# A nanobody against the head-to-tail stopper, mutation by mutation

A threonine on a strand of the head-to-tail stopper stood out in this binding site, offering both its side chain and its backbone to a nanobody for hydrogen bonding. All structures and binding effects described here came from a structure prediction model, and none was measured in a laboratory.

Target sequence: MNAADAIAAAWFVWPVSVQRHAGEGPYEPAFDPAVTVLGKITTKRKLVKAADGSEVISEARVSMHVNTLTIPVGSLVTFPPEFGGRTAVVLAEQRHDDGNGLTPNFYSIDLT

Starting nanobody sequence: QVQLVESGGGLVQAGGSLRLSCAASGSIGFIAEMGWYRQAPGKQRELVATITSRGTINYADSVKGRFTISRDNAKNTVYLQMNSLKPEDTAVYYCRHLILKGRTGYDYWGQGTQVTVSS

Computed backbone of the complex, before any changes:
């Protein structure tokens, strides 16, 4: 078991429902079917840089296994009932992967 | 650019009913989710009910079976039918719309409407 797997087993226990942004339709955005992803949920306001370079307020962050399939900006994430059950939009995403396995690697998304 | 206006709050006896409405106006993009939240004095705001663009509905356990959320997409309006009201339901009720404009998500909130349930 590498460090990323150990962290995932210990910390990423909360199921979130993820609908990945799949592009723009002629009338509305398109999304992939919802899938469940396990993560660590942090509910804290912070300033983040959005995809267009502007600064926006994030209300939550979900941290996930480093090998999580990219969850693009504009994707929808629904929190479990223990965290209020609301749906949020991905504002930014970051993948921390140093490639050596010596430090914790993870994938995170910042949410409305 | 989007304004939410709640209506339908007021004072009601326990066991009574109220219907809240929330209409959105302005430059409305894609509304991914509409919902109702409430906040009693000294408490955190809590989810009451949500409805997604696909019609998926979620209720807080404390209101399930008594409250019904619905939406009218033509009017960009969400409703909350509140039956069998209890004093514990006393709170300010806020409407929320989760809106996408392109890839950018926006939360819009109403000013709130007071619901008071007397015993």
């Amino acid at each position: 078991m590498n460090a990323a797997d150990a962290i995932a087993a210990a910390w990423f226990v909360w199921p979130v429902s993820v609908q990945r942004h799949a592009g723009e339709g002629p009338y509305e955005p398109a999304f992939d079917p919802a899938v469940t992803v396990l993560g660590k949920i942090t509910t804290k306001r912070k300033l983040v840089k959005a995809a267009d370079g502007s600064e926006v307020i994030s209300e939550a962050r979900v941290s996930m296994h480093v090998n999580t399939l990219t969850i693009p900006v504009g994707s929808l994430v629904t929190f479990p009932p223990e965290f209020g059950g609301r749906t949020a939009v991905v504002l930014a995403e970051q993948r921390h992967d140093d490639g050596n396995g010596l430090t914790p690697n993870f994938y995170s998304i910042d949410l409305t | 650019q989007v304004q939410l206006v709640e209506s339908g709050g007021g004072l009601v006896q326990a066991g009574g009913s109220l219907r809240l409405s929330c209409a959105a106006s302005g430059s409305i993009g894609f509304i991914a989710e509409m919902g109702w939240y409430r906040q009693a004095p000294g408490k955190q705001r809590e989810l009451v009910a949500t409805i997604t663009s696909r019609g998926t509905i979620n209720y807080a356990d404390s209101v399930k079976g008594r409250f019904t959320i619905s939406r009218d997409n033509a009017k960009n309006t969400v409703y909350l039918q509140m039956n069998s009201l209890k004093p514990e339901d006393t709170a300010v009720y806020y409407c929320r719309h989760l809106i996408l404009k392109g890839r950018t998500g926006y939360d819009y909130w109403g000013q709130g409407t007071q619901v008071t349930v007397s015993s």

Residues are numbered sequentially along each chain, not by an antibody scheme. The threonine was target T87, and it met two of the nanobody's three binding loops, hydrogen bonding to E33 of CDR1 and R96 of CDR3. Binder L98 lay along the same strand, while other residues of these loops reached the surrounding surface. Each trial mutated the running best and was compared with it.

## The CDR3 loop

Trial 1 made the CDR3 mutation R103H, and predicted binding was sharply reduced. The arginine had rested against target H21 and V73, hydrogen bonding to H21 and to the backbone of V73. With histidine, the nanobody could not be placed reliably. A shorter, mostly neutral side chain probably could not reproduce those bonds.

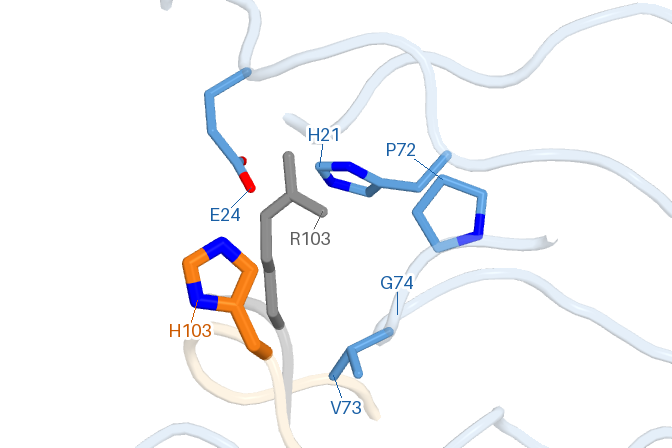
R103H near target H21 and V73, with the old side chain in gray, the new one in orange and target residues in blue. Dashes in these pictures mark polar contacts in a single prediction; the text follows the consensus of the predictions, so the two can differ.

R103T, in trial 2, ranked far worse than the starting design and gave no dependable binding arrangement. Threonine can form hydrogen bonds, but only close to its own backbone, which suggested that position 103 needed arginine's reach or charge. The starting design remained the running best.

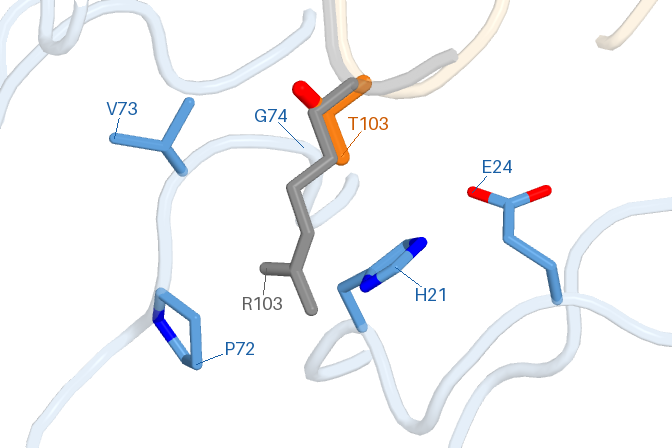
R103T beside target H21, V73 and G74.

Trial 3 paired T104L with Y106A in CDR3, and the modelled interface improved. Neither original residue had held a steady contact, whereas L104 now brushed target D52 and A106 grazed target T112. Such light contacts explained little, and the gain could not be assigned to either mutation alone. Both were carried forward.

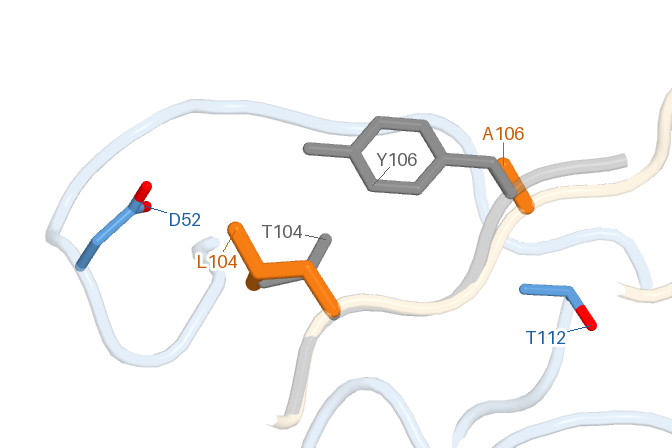
T104L and Y106A with target D52 and T112.

In trial 4, N58M in CDR2 together with L104F was strongly disfavored by the calculation. Binder residue 58 only skimmed target G85 before and after, while the new phenylalanine pressed more fully against target D52. Binder L100 traded target G74 for F31 and L76, and the framework's L47 lost its packing with target G85. These mixed changes gave no clear cause, but they showed that extra packing need not improve a design.

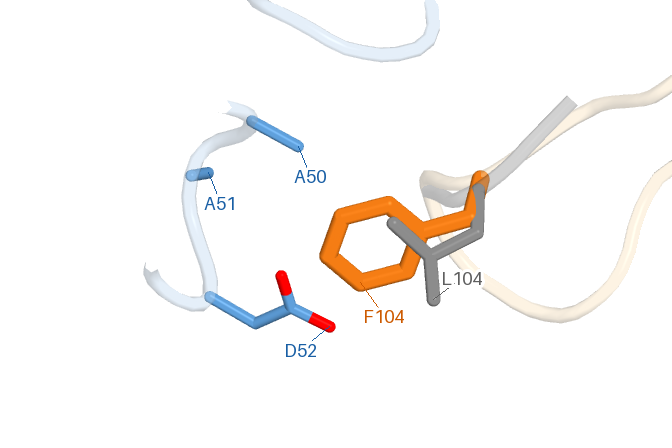
L104F next to target A50, A51 and D52.

## CDR1 and the base of CDR3

Trial 5 introduced F30L in CDR1, and the variant was expected to be a much weaker binder. The phenylalanine had lain against E28, P29 and F31 in a target loop, and without it the model found no convincing complex. Aromatic rings stack well on proline and on each other, so leucine may have kept the hydrophobicity while losing the useful shape.

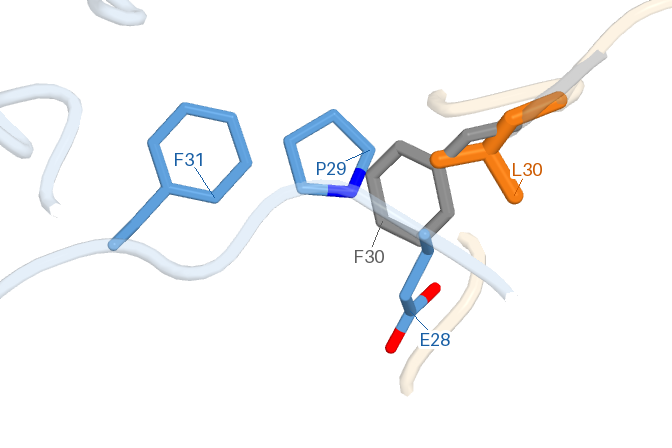
F30L facing target E28, P29 and F31.

With R96L at the base of CDR3, trial 6 ranked far worse. The arginine had sat close to target R86, a potentially repulsive pairing, but it had also hydrogen bonded to the backbone of target T87. Leucine offered neither charge nor a side-chain donor, and the binding position became uncertain. The backbone bond was plausibly worth more than any relief from repulsion.

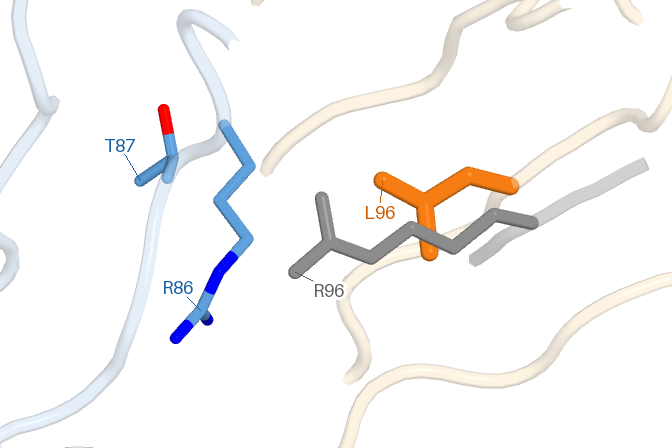
R96L alongside target R86 and T87.

D107N, at the other end of CDR3, improved predicted binding in trial 7. The aspartate had made glancing contact with target R86 and T112, and the asparagine touched target E59 and T112 just as lightly. Binder L104 also settled against target D52. Shedding a negative charge near acidic target residues may have helped, although these contacts were too faint to establish that. N107 joined the running best.

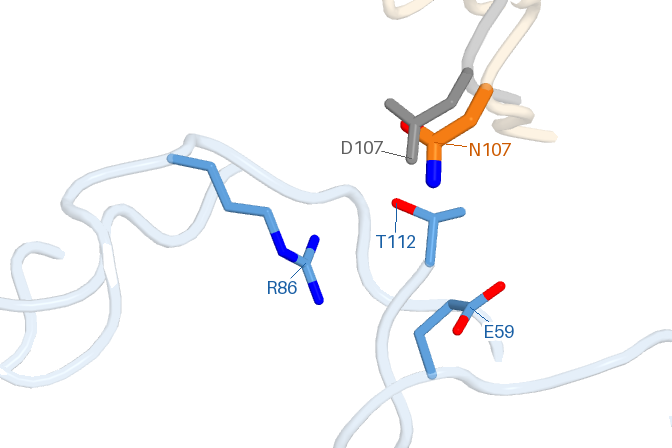
D107N among target E59, R86 and T112.

## CDR2

Trial 8 reversed a charge in CDR2 with R54D, and predicted binding was essentially unchanged. Neither side chain had a lasting contact with the target, which probably explained why so large a chemical change mattered so little. The running best kept R54.

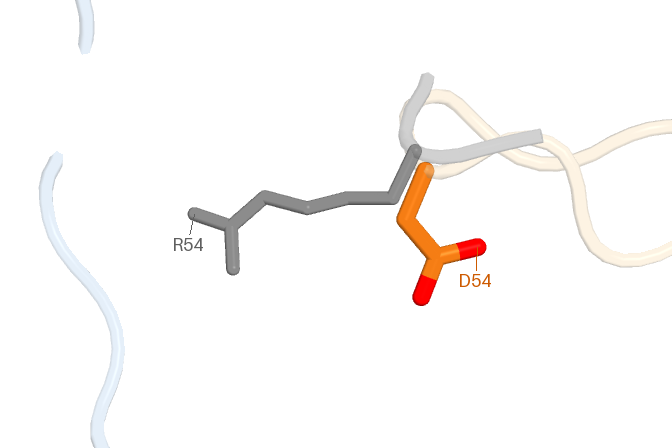
R54D, with no target residue close enough to be drawn.

## Along the target's T87 strand

Trial 9 combined E33R in CDR1 with G105Q in CDR3, and the modelled interface deteriorated severely. E33 had nestled against target T87 and hydrogen bonded to its side chain and backbone, while G105 had lightly touched target V89, L91 and T112. The variant had no well-defined placement. The charge reversal, the added bulk or both could have been responsible.

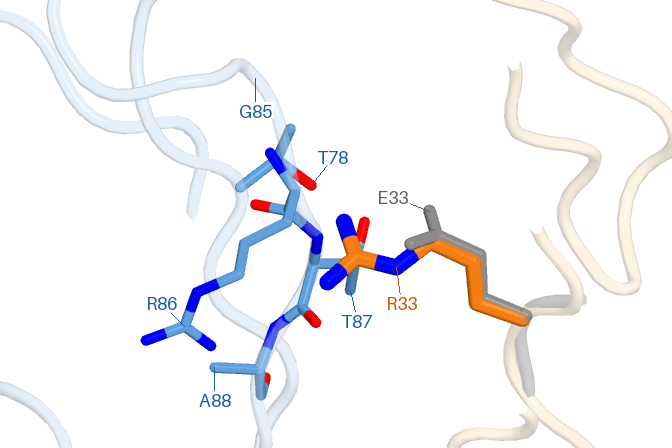
E33R near target R86, T87 and A88, with the variant laid onto the earlier design's pose.

E33Q alone, in trial 10, also ranked far worse. Glutamine has nearly the shape of glutamate, yet the model could no longer dock the nanobody with any certainty. The mutation removed a charge and turned an acceptor oxygen into a donor group, suggesting that the bonds to target T87 depended on a carboxylate.

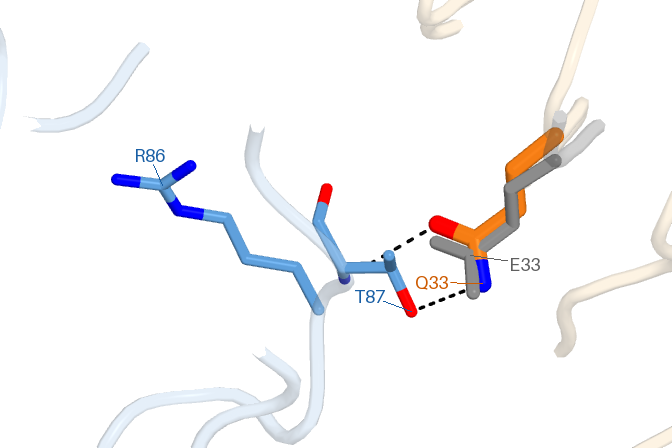
E33Q beside target R86 and T87.

The calculation strongly disfavored trial 11, which made L98I and L104Y in CDR3. L98 had covered target T87, A88 and V89, and L104 had leaned on target D52, but no trustworthy complex emerged for the variant. Isoleucine branches closer to the backbone and might have fitted the strand poorly, or tyrosine might have been too bulky. The trial could not separate these explanations.

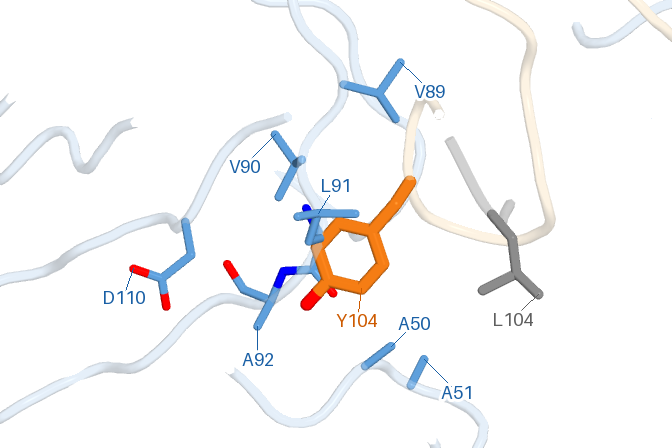
L104Y near target A50, A51 and L91, with the variant superimposed on the earlier design's pose.

In trial 12, G105I greatly reduced predicted binding. The glycine had just reached target V89, L91 and T112, and with isoleucine the nanobody's position was unresolved. Glycine takes little room and permits unusual backbone angles, either of which may have mattered where CDR3 passed the strand.

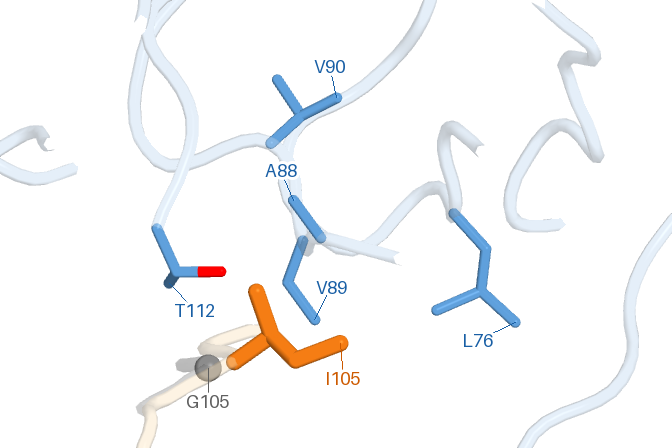
G105I near target V89, V90 and T112, with the variant overlaid on the earlier design's pose.

## CDR1 and CDR3 around the strand

Trial 13 joined F30I to R103T, giving a design expected to be a far weaker binder. The mutations removed the ring that lay on target E28 and P29 and the arginine that engaged target H21 and V73, and no reliable complex was predicted. R103T had been very damaging by itself, so this result said little about isoleucine at position 30.

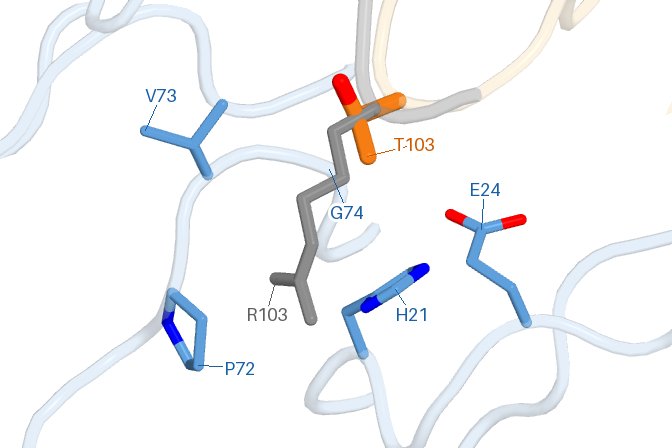
R103T with target H21, P72 and V73.

A32P in CDR1 ranked better in trial 14. Proline sat against target L76, as alanine had, while binder L100 exchanged target G74 and V89 for F31. Because its ring restricts the backbone, proline may have steadied the loop next to binder E33 while preserving a nonpolar contact. The mutation was carried forward.

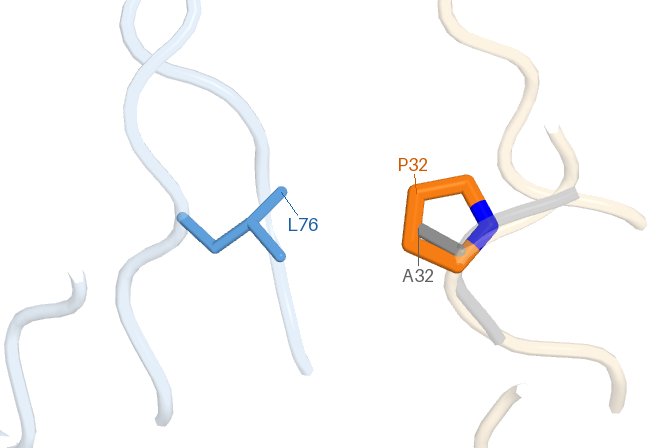
A32P against target L76.

## The middle of CDR3

Trial 15 made G102T, and the modelled interface deteriorated markedly. The glycine had grazed target H21 and E24, whereas threonine found no steady partner. Farther away, binder L47 and R96 lost their proximity to target R86, and R96 lost its bond to the backbone of target T87. A branched residue may have reshaped the loop enough to disturb its base.

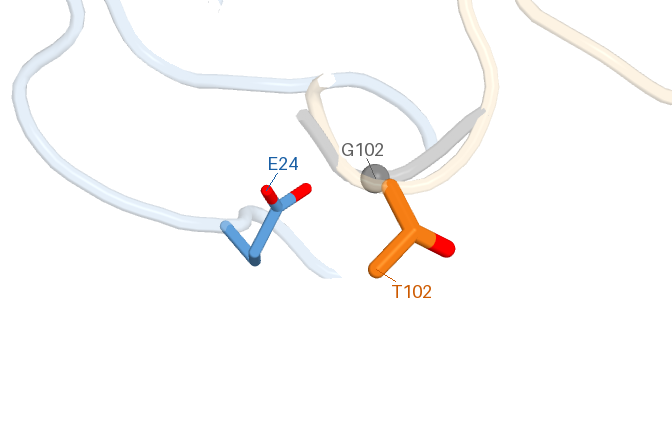
G102T near target E24.

L104I with G105P, in trial 16, was heavily disfavored. The original pair had rested on target D52 and skimmed target V89, L91 and T112, but the new pair left the complex poorly defined. Proline's rigidity was a plausible cause at a position where glycine had already proved hard to replace, although L104I could have contributed.

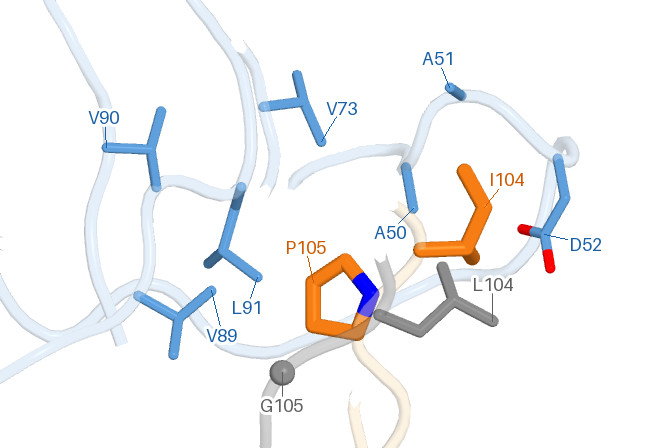
L104I and G105P with target D52, V89 and L91.

Trial 17 applied G105I to the running best that now carried P32, and it ranked far worse. This time isoleucine packed against target V73 and L91, but the nanobody shifted. Binder F30 left target E28 for H21, and binder P32 left target L76 for V89. Binder E33 also met V89 and lost its bond to the backbone of target T87. Making room for isoleucine apparently cost more than the new packing returned.

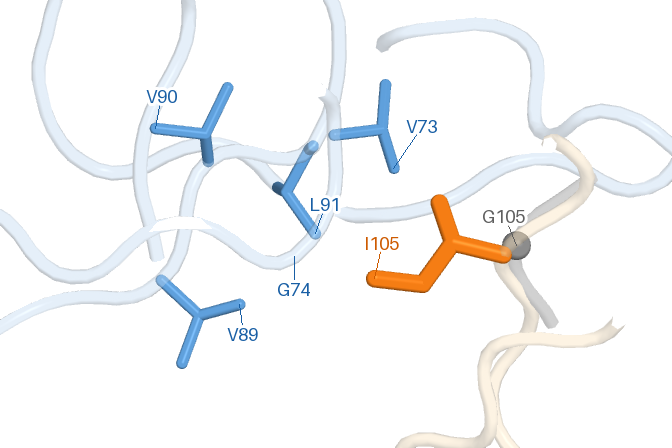
G105I near target V73 and L91, with the old binder laid onto the new pose.

With L104R in trial 18, predicted binding stayed about the same. Arginine replaced leucine's packing on target D52 with a salt bridge and added a hydrogen bond to target S54, while binder L100 moved from target F31 to V89. The cost of stripping water from charged groups and ordering a flexible side chain may have offset the new bonds. L104 was retained.

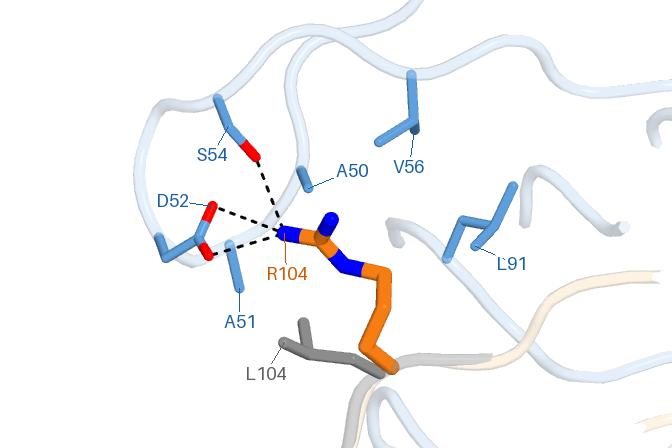
L104R beside target D52 and S54.

## The whole interface

The best design overall came from trial 14 and carried A32P, T104L, Y106A and D107N. It ranked far better than the starting nanobody, and its interface was predicted with confidence.

Final nanobody sequence: QVQLVESGGGLVQAGGSLRLSCAASGSIGFIPEMGWYRQAPGKQRELVATITSRGTINYADSVKGRFTISRDNAKNTVYLQMNSLKPEDTAVYYCRHLILKGRLGANYWGQGTQVTVSS

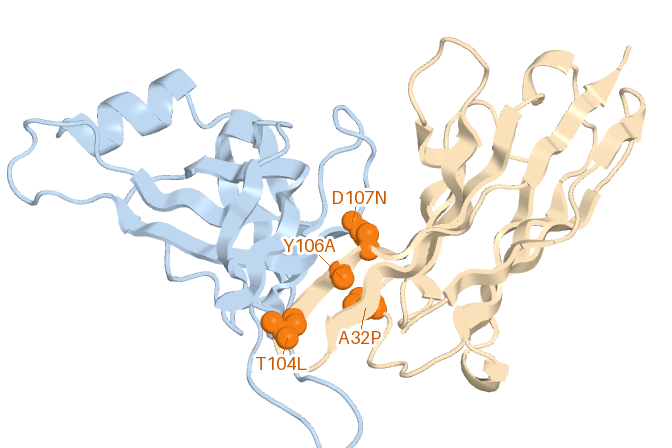
The whole final complex, with the target in pale blue, the binder in pale orange and the side chains that differ from the start as orange spheres.

The predictions favored a binder that held target T87 through a carboxylate at position 33 and an arginine at 96, even with target R86 nearby. They also favored an aromatic ring at binder position 30 against target P29 and its neighbors, and an arginine at 103 reaching target H21 and V73. Binder L98 covered the strand and L100 met target F31, although neither was tested alone.

Around that core, the calculation preferred proline at binder position 32, neutral asparagine at 107, and leucine at 104 together with alanine at 106. Arginine served about equally well at 104, and the charge at 54 made little difference. The predictions argued against replacing the binder's glycines at 102 and 105 with branched residues, against even conservative changes at 30 and 33, and against gaining packing at the expense of the hydrogen bonds to target T87.